# Mutating a nanobody against UPF0237 protein A2W80_04365

The target is the bacterial UPF0237 protein A2W80_04365: MNNNKEQVVITVLGANKPGILAGITRTIADSNVNVEDVSQKIMQDLFALMMMTDFSSANCSFEDFQSRMQAMGDQLQVKVFIQHEDVFRYQHRL

The starting nanobody, numbered sequentially along its chain: QVQLVESGGSLVQPGGSLRLSCAASGRSLNNLILGWFRQAPGKEREFVAAIIWRTGNTNYADSAKGRFTLSRDNTKNTVYLQMNSLKPDDTAVYYCAAIYLLPPGRHIHFDIYWGQGTQVTVSS

This is the structural model for those sequences.
Amino acid sequence: MNNNKEQVVITVLGANKPGILAGITRTIADSNVNVEDVSQKIMQDLFALMMMTDFSSANCSFEDFQSRMQAMGDQLQVKVFIQHEDVFRYQHRL
Amino acid sequence: QVQLVESGGSLVQPGGSLRLSCAASGRSLNNLILGWFRQAPGKEREFVAAIIWRTGNTNYADSAKGRFTLSRDNTKNTVYLQMNSLKPDDTAVYYCAAIYLLPPGRHIHFDIYWGQGTQVTVSS
Repeated sequence: MNNNKEQVVITVLGANKPGILAGITRTIADSNVNVEDVSQKIMQDLFALMMMTDFSSANCSFEDFQSRMQAMGDQLQVKVFIQHEDVFRYQHRL
Repeated sequence: QVQLVESGGSLVQPGGSLRLSCAASGRSLNNLILGWFRQAPGKEREFVAAIIWRTGNTNYADSAKGRFTLSRDNTKNTVYLQMNSLKPDDTAVYYCAAIYLLPPGRHIHFDIYWGQGTQVTVSS
């Protein structure tokens, strides 16, 4: 019963301004990706966001998702980093 | 705990070059985004460049593109920022930062670790 859940971590960094979260979450929703958890920190003018998402029902490839998120980041003038679960799950086994 | 030690900051003339180093210790870097921020006197801290350690994917601020290059040395757990064509506007304290994703659980949590900074001064 430990399922083939496919987790993707999204990290967003940039100057704090209105609309960042809205743009990021719209792109996630349009890709049919579920958000499982969100953590946000604002440090003076720095916006930092990390989201755990479930990619298993996505309507696009991981590469396409990366491209969509990068494009949204460019539009919002923030930096978006995307890490597939393999990066952090295998680190735990070591 | 992740410890970050920056080095390489110096006084240089306009048009000169510097290489900054950030050595990371204490934990595996495979779940890190490691990068550089800078803060000039009287200004807000701003993003310069960052790398996803495991994949090598890099990202640069517009002010850095074409002039600054990130690289890494996996054997030394170190990132380098090669800065070319330096301008007086690049004068700042440069901070290394690590964003560490904690292992997955019911709630995502992340930490941000900062180095103590290294001073870069570009003056004629």

Every structure and change in binding here comes from prediction, not measurement.

## 1. Is the N30D, I99L, L102Q, P104T variant predicted to lose affinity?

No, it gains predicted affinity and becomes the working design. In the nanobody's CDR3 loop, Leu99 keeps isoleucine's contact with target Leu13 and also reaches Met50. Asp30 in CDR1 still grazes target Val87, position 102 stays free, and Thr104 gives up proline's contact with target Phe88. The extra hydrophobic packing may help, but no mutation can be credited individually.

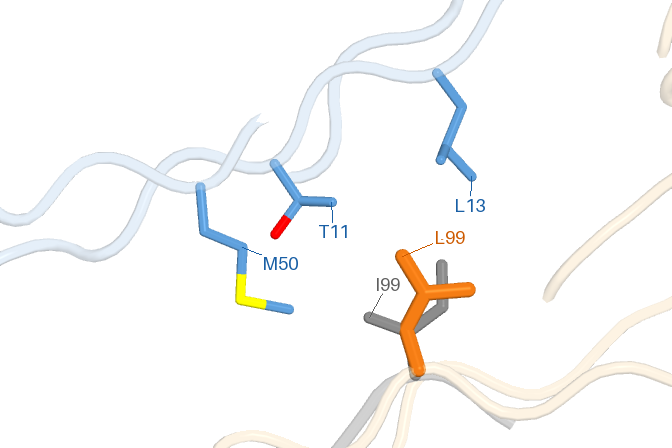
I99L near Thr11, Leu13 and Met50, with the old side chain gray, the new one orange and target residues blue. Here and below, any dashes link polar atoms that lie close in one sampled model; some don't hold up in repeat predictions, and the text doesn't count them.

## 2. Do A50V, I52F, R54E and N59Y leave predicted binding intact?

No, they impair it, and the pose shifts. CDR2 positions 50, 52 and 59 all lose target Phe81, Glu54 lets go of target Val87, and Tyr59 settles against the target's Leu13, Gly14 and Lys79. The larger side chains may not fit around Phe81.

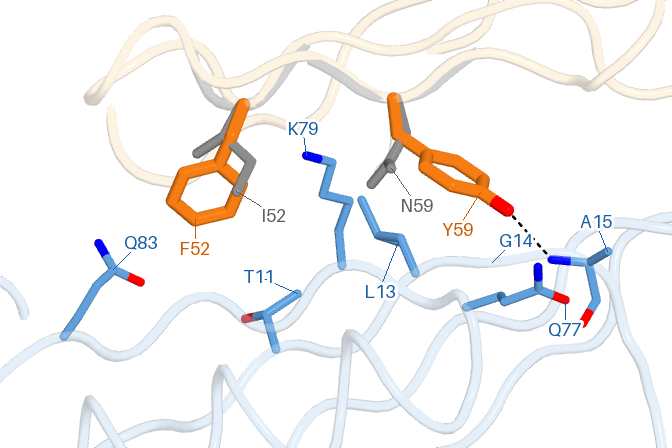
N59Y and I52F near target Leu13, Lys79 and Gln83, with the old binder laid onto the new pose.

## 3. After T58A and H109Y, does the modelled binder attach better?

Yes, it is predicted to attach better, and both mutations are kept. CDR2 position 58 has no lasting target contact either way, and Tyr109 in CDR3 only brushes target Ser39, as histidine did. Neighboring Phe110 picks up target Leu49, but the mutated residues' own contacts don't explain the gain.

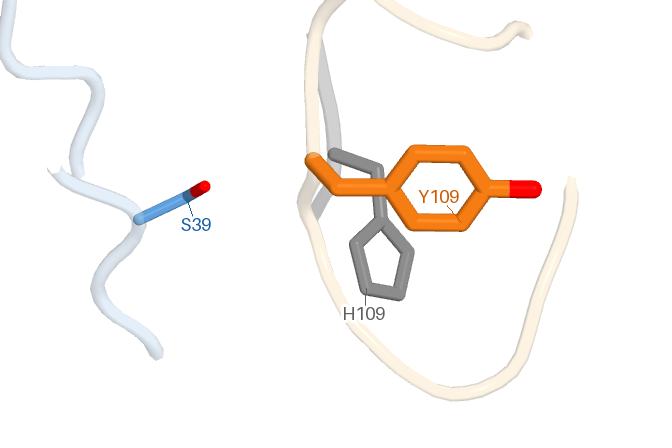
H109Y beside target Ser39.

## 4. Do L99I, I108W, Y109N and F110Q give the target a stronger predicted partner?

No, a much weaker one. In CDR3, Ile99 loses target Met50, which Asn109 only skims. Trp108 gains target Phe88 but gives up Val38 and Met51. Gln110 adds hydrogen bonds to the backbone of target Ser39 and Ala48, which may be poor compensation for removing an aromatic ring beside greasy Met50.

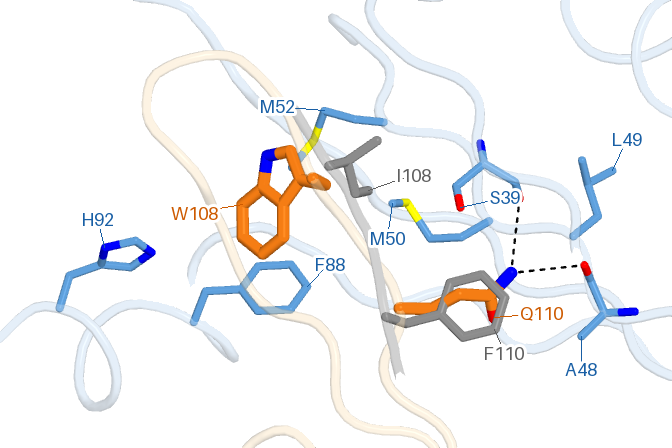
I108W and F110Q among target Ser39, Ala48, Met50, Met52 and Phe88.

## 5. Do I33K, I52G, R54Y and G105A leave predicted binding unchanged?

No, it falls sharply, and no reliable pose emerges. Ile33 in CDR1 and Ile52 in CDR2 both rested on target Phe81, Arg54 held target Val87, and Gly105 in CDR3 was peripheral. Putting a charge at one isoleucine position and removing the other's side chain plausibly ruins the hydrophobic cover over Phe81.

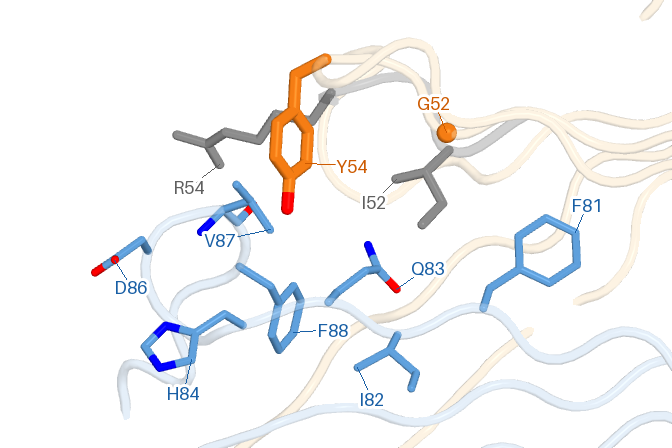
R54Y and I52G near target Phe81, Gln83 and Val87, with the variant laid onto the earlier design's pose.

## 6. Is the T55S, I108E variant predicted to enhance binding?

No, it greatly reduces predicted binding. Ile108 lay against the target's Asp37, Val38 and methionines 50 to 52, with a backbone hydrogen bond to Asp37. Glu108 keeps none of this, probably because a carboxylate suits neither methionines nor a nearby acid. In CDR2, Ser55 also loses threonine's contact with target Val87.

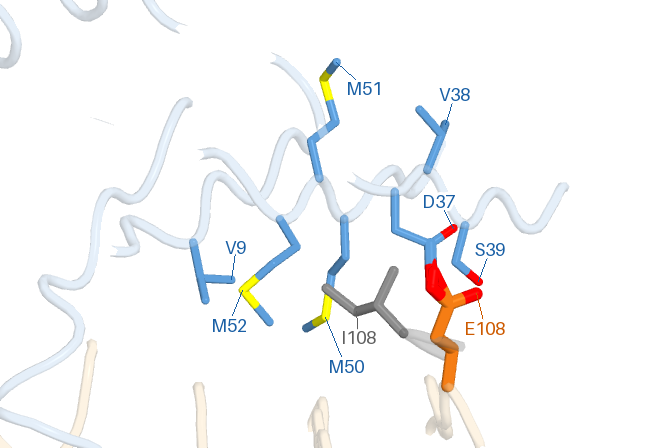
I108E near target Asp37, Val38, Met50, Met51 and Met52.

## 7. Is the L101M variant predicted to lose affinity?

No, predicted affinity is roughly preserved, and the working design keeps Leu101. Methionine at this CDR3 position touches target Val9 and Met50, as leucine does, and adds Phe88. The site seems to accept either hydrophobic side chain.

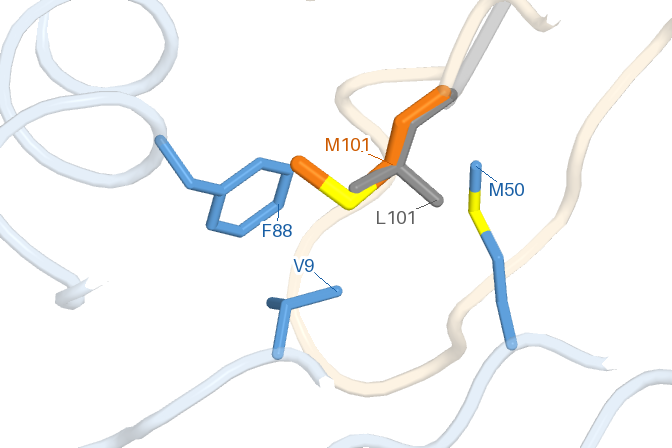
L101M with target Val9, Met50 and Phe88.

## 8. Do N31D and L99Q leave predicted binding intact?

No, they impair it severely, leaving no trustworthy pose. Asn31 in CDR1 lay against target Phe88, and Leu99 against target Leu13 and Met50. Each mutation makes a partner of hydrophobic residues more polar, so either could be responsible.

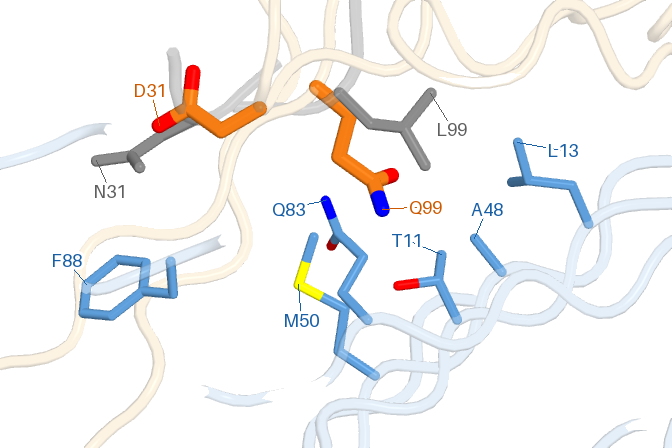
L99Q and N31D near target Leu13, Met50 and Phe88.

## 9. After R54H, does the modelled binder attach better?

No, it is predicted to attach less well. His54 in CDR2 still touches target Val87 but loses arginine's hydrogen bond to that residue's backbone. Histidine is shorter and less flexible, so reach may matter here.

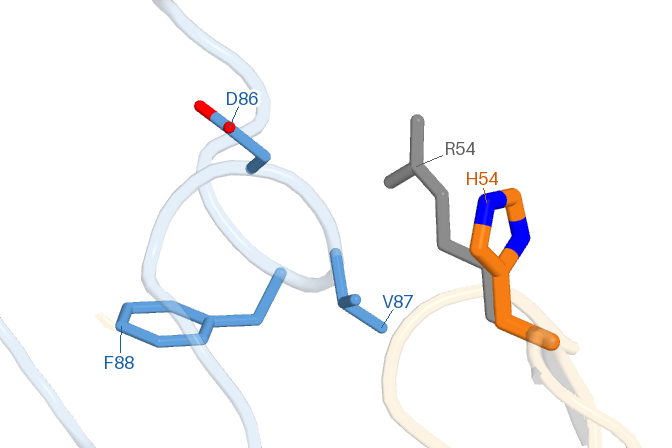
R54H beside target Asp86, Val87 and Phe88.

## 10. Does Y100H give the target a stronger predicted partner?

Yes, a stronger one, and His100 joins the working design. Neither side chain at this CDR3 position keeps contact with the target, so the effect is presumably indirect. Elsewhere, binder Phe47, Arg54 and Pro103 gain target Leu13, Tyr90 and Phe88, respectively. Binder Phe110 loses target Leu49 and a backbone hydrogen bond to Lys41.

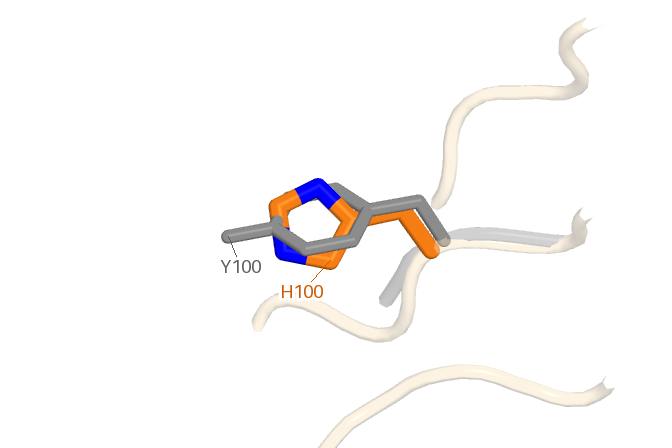
Y100H, with no target residue close enough to draw.

## 11. Do T55I, L99V, R106L and F110P leave predicted binding unchanged?

No, it drops steeply, and the complex cannot be modelled with confidence. Thr55 touched target Val87, Arg106 lay by target Lys5 and Glu36, and Leu99 and Phe110 shared target Met50. Valine shortens one of those Met50 partners, while proline removes the other's aromatic ring and constrains the backbone. CDR3 may no longer fit the target's strands.

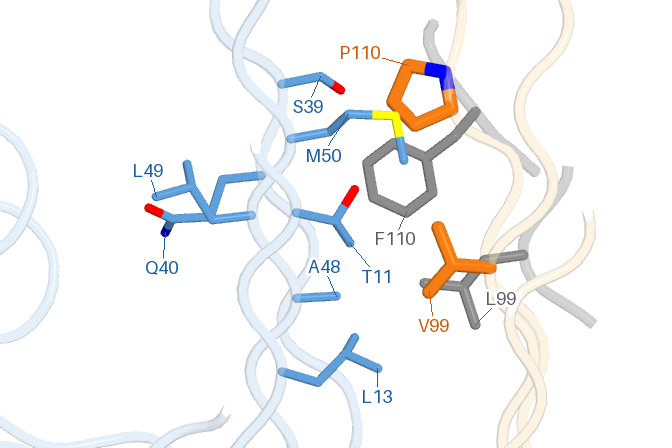
F110P and L99V near target Leu13, Ser39, Ala48 and Met50.

## 12. Is the A50I variant predicted to enhance binding?

No, it greatly reduces predicted binding. Ile50 in CDR2 keeps alanine's contact with target Phe81 and adds Leu13, but binder Ile33 loses Phe81 and framework Phe47 loses Leu13. The larger side chain seems to displace its neighbors, which also fits the setback with valine in design 2.

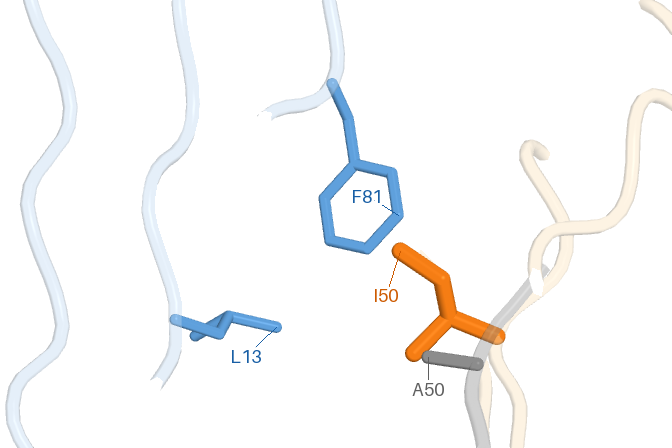
A50I with target Leu13 and Phe81.

## 13. Is the S28N, F110I variant predicted to lose affinity?

Yes, much of the predicted affinity is lost. Position 28 in CDR1 stays clear of the target, so suspicion falls on CDR3. Phe110 spanned the target's Ser39, Gln40, Lys41, Ala48 and Met50. Isoleucine makes a backbone hydrogen bond to Lys41 but packs against only Ser39 and Met50, suggesting that hydrophobicity cannot replace a broad ring.

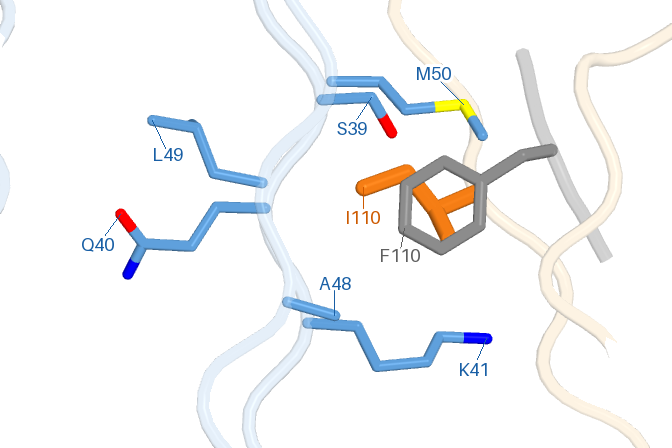
F110I among target Ser39, Gln40, Lys41, Ala48 and Met50.

## 14. Do Y109H and D111T leave predicted binding intact?

Yes, and they improve it, so both are carried forward, restoring the original His109. These CDR3 positions only graze target Ser39 and Lys41, respectively, before and after. Nearby, binder His107 gains target Asp37. Removing Asp111's negative charge might ease the loop's approach to that acid, but the contacts leave the cause unclear.

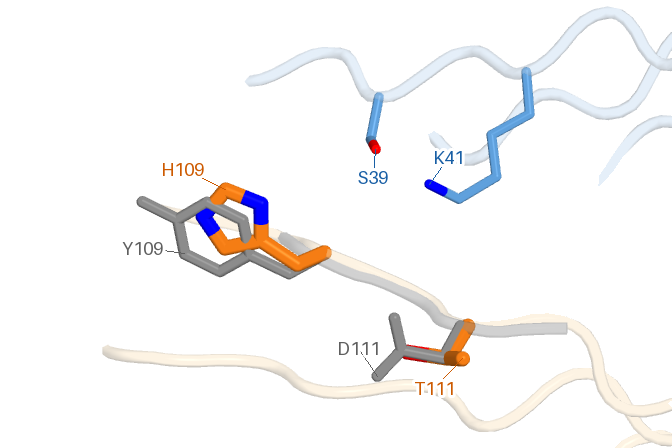
Y109H and D111T beside target Ser39 and Lys41.

## 15. After P103D and R106K, does the modelled binder attach better?

No, it is predicted to attach less well. In CDR3, Asp103 keeps proline's contact with target Phe88 and adds a salt bridge to Arg89. Lys106, though still positive, loses arginine's salt bridge to target Glu36, and binder Gly105 loses a backbone hydrogen bond to target Gln7. The new ion pair apparently fails to cover these losses.

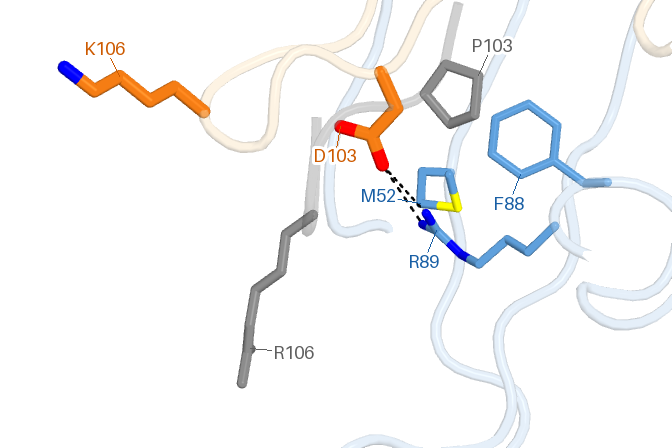
R106K and P103D with target Met52, Phe88 and Arg89, the old binder laid onto the new pose.

## 16. Does R106M give the target a stronger predicted partner?

No, a weaker one. Neutral Met106 removes a possible repulsion from target Lys5, but forfeits the salt bridge to Glu36 and only grazes Asp37. Since lysine also missed that bridge, arginine's reach and guanidinium group may matter along with its charge.

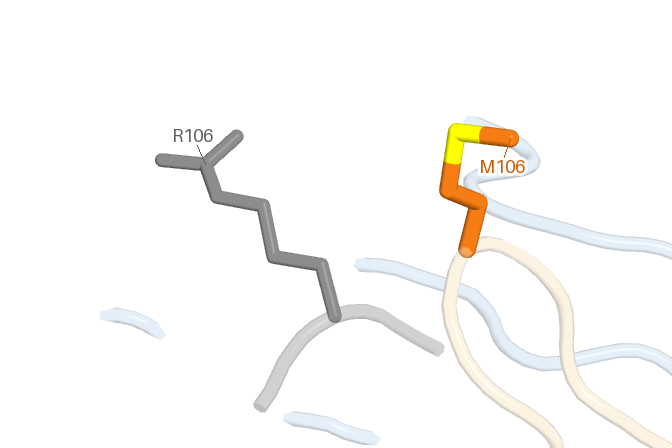
R106M, with the old binder laid onto the new pose and no target residue close enough to draw.

## 17. Do P103I and F110V leave predicted binding unchanged?

No, it goes down a long way. In CDR3, Ile103 keeps target Phe88 and adds Met52, but Val110 holds only Lys41 and Met50 of phenylalanine's wide footprint. Binder Leu99 also slips off target Met50. As in design 13, a smaller residue at 110 is the likelier cause.

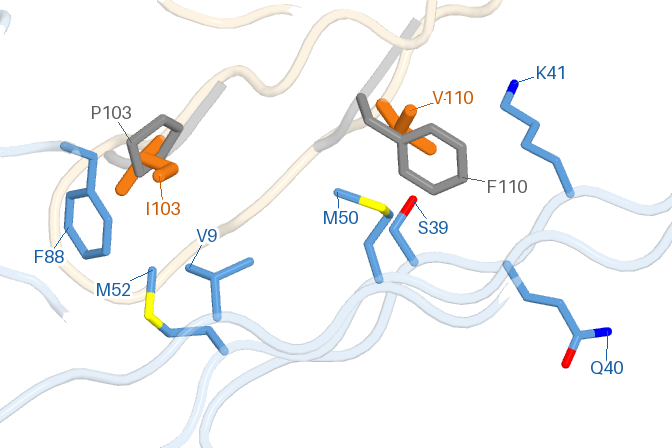
F110V and P103I near target Lys41, Met50, Met52 and Phe88.

## 18. Is the R54K, L101P, I108V, F110Y variant predicted to enhance binding?

No, it sharply reduces predicted binding. Lys54 keeps target Val87 and hydrogen-bonds to the backbone of Asp86. In CDR3, however, Pro101 and Val108 both lose target Met50, as does the unchanged Leu99. Tyr110 stays on Met50 but leaves target Ser39 to Lys41 and hydrogen-bonds to Thr11. The thinner packing around Met50 probably outweighs the new polar contacts.

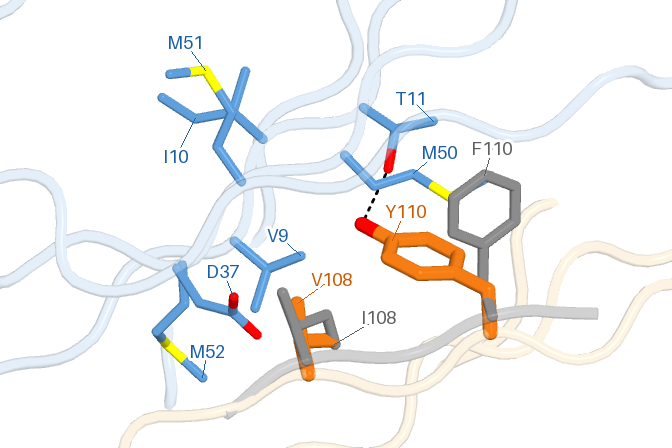
I108V and F110Y near target Val9, Thr11, Asp37, Met50 and Met52.

## 19. Is the D30Q, I52L variant predicted to lose affinity?

Yes, the predicted loss is large. Gln30 in CDR1 reaches target Gln91, where aspartate had no stable contact, and Leu52 in CDR2 touches target Phe81 and Gln83, just as isoleucine did. Binder His107 loses target Asp37, but the contacts hardly explain so large a drop.

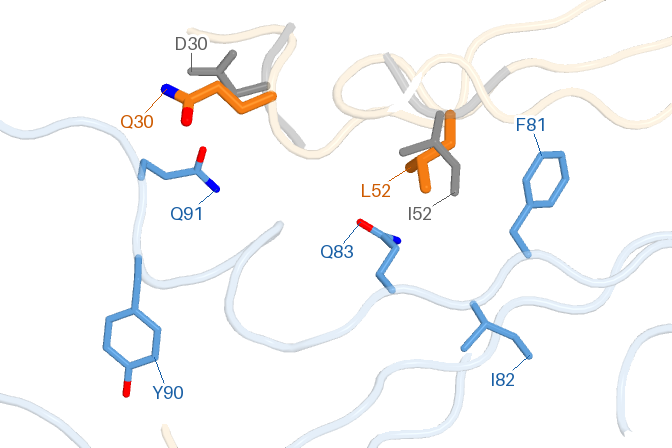
I52L and D30Q near target Phe81, Gln83 and Gln91.

## What this target wants from a binder

The best design overall is design 14, which carries N30D, T58A, I99L, Y100H, L102Q, P104T and D111T. Its interface is modelled with confidence, and its predicted binding is far better than at the start.

Its sequence: QVQLVESGGSLVQPGGSLRLSCAASGRSLDNLILGWFRQAPGKEREFVAAIIWRTGNANYADSAKGRFTLSRDNTKNTVYLQMNSLKPDDTAVYYCAALHLQPTGRHIHFTIYWGQGTQVTVSS

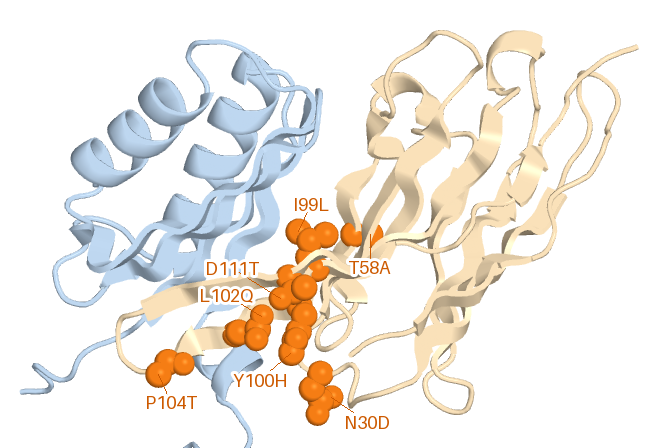
The final complex, with the target pale blue, the binder pale orange and side chains that differ from the start as orange spheres.

The predictions favor a hydrophobic CDR3 gathered around target Met50: leucine at 99, leucine or methionine at 101, isoleucine at 108 and phenylalanine at 110. Every design that replaced Ile108 or Phe110 fared far worse, although each carried other mutations too.

Around target Phe81, they favor keeping the binder's Ile33, Ile52 and Asn59, with a small alanine at 50. At the edges they prefer Arg54 beside target Val87 and Arg106 paired with target Glu36. The framework, left unmutated, adds Phe37 and Trp114 on target Leu46, and Phe47, Tyr60 and Asp62 around target Lys79.

The models argue against putting polar or charged residues into the hydrophobic contacts, shrinking the side chains around Met50, or adding bulk at binder position 50. New hydrogen bonds and salt bridges did not rescue designs that lost existing contacts. Several predicted gains came from residues with little or no target contact, most clearly Y100H, so such positions are worth exploring while the central packing stays in place.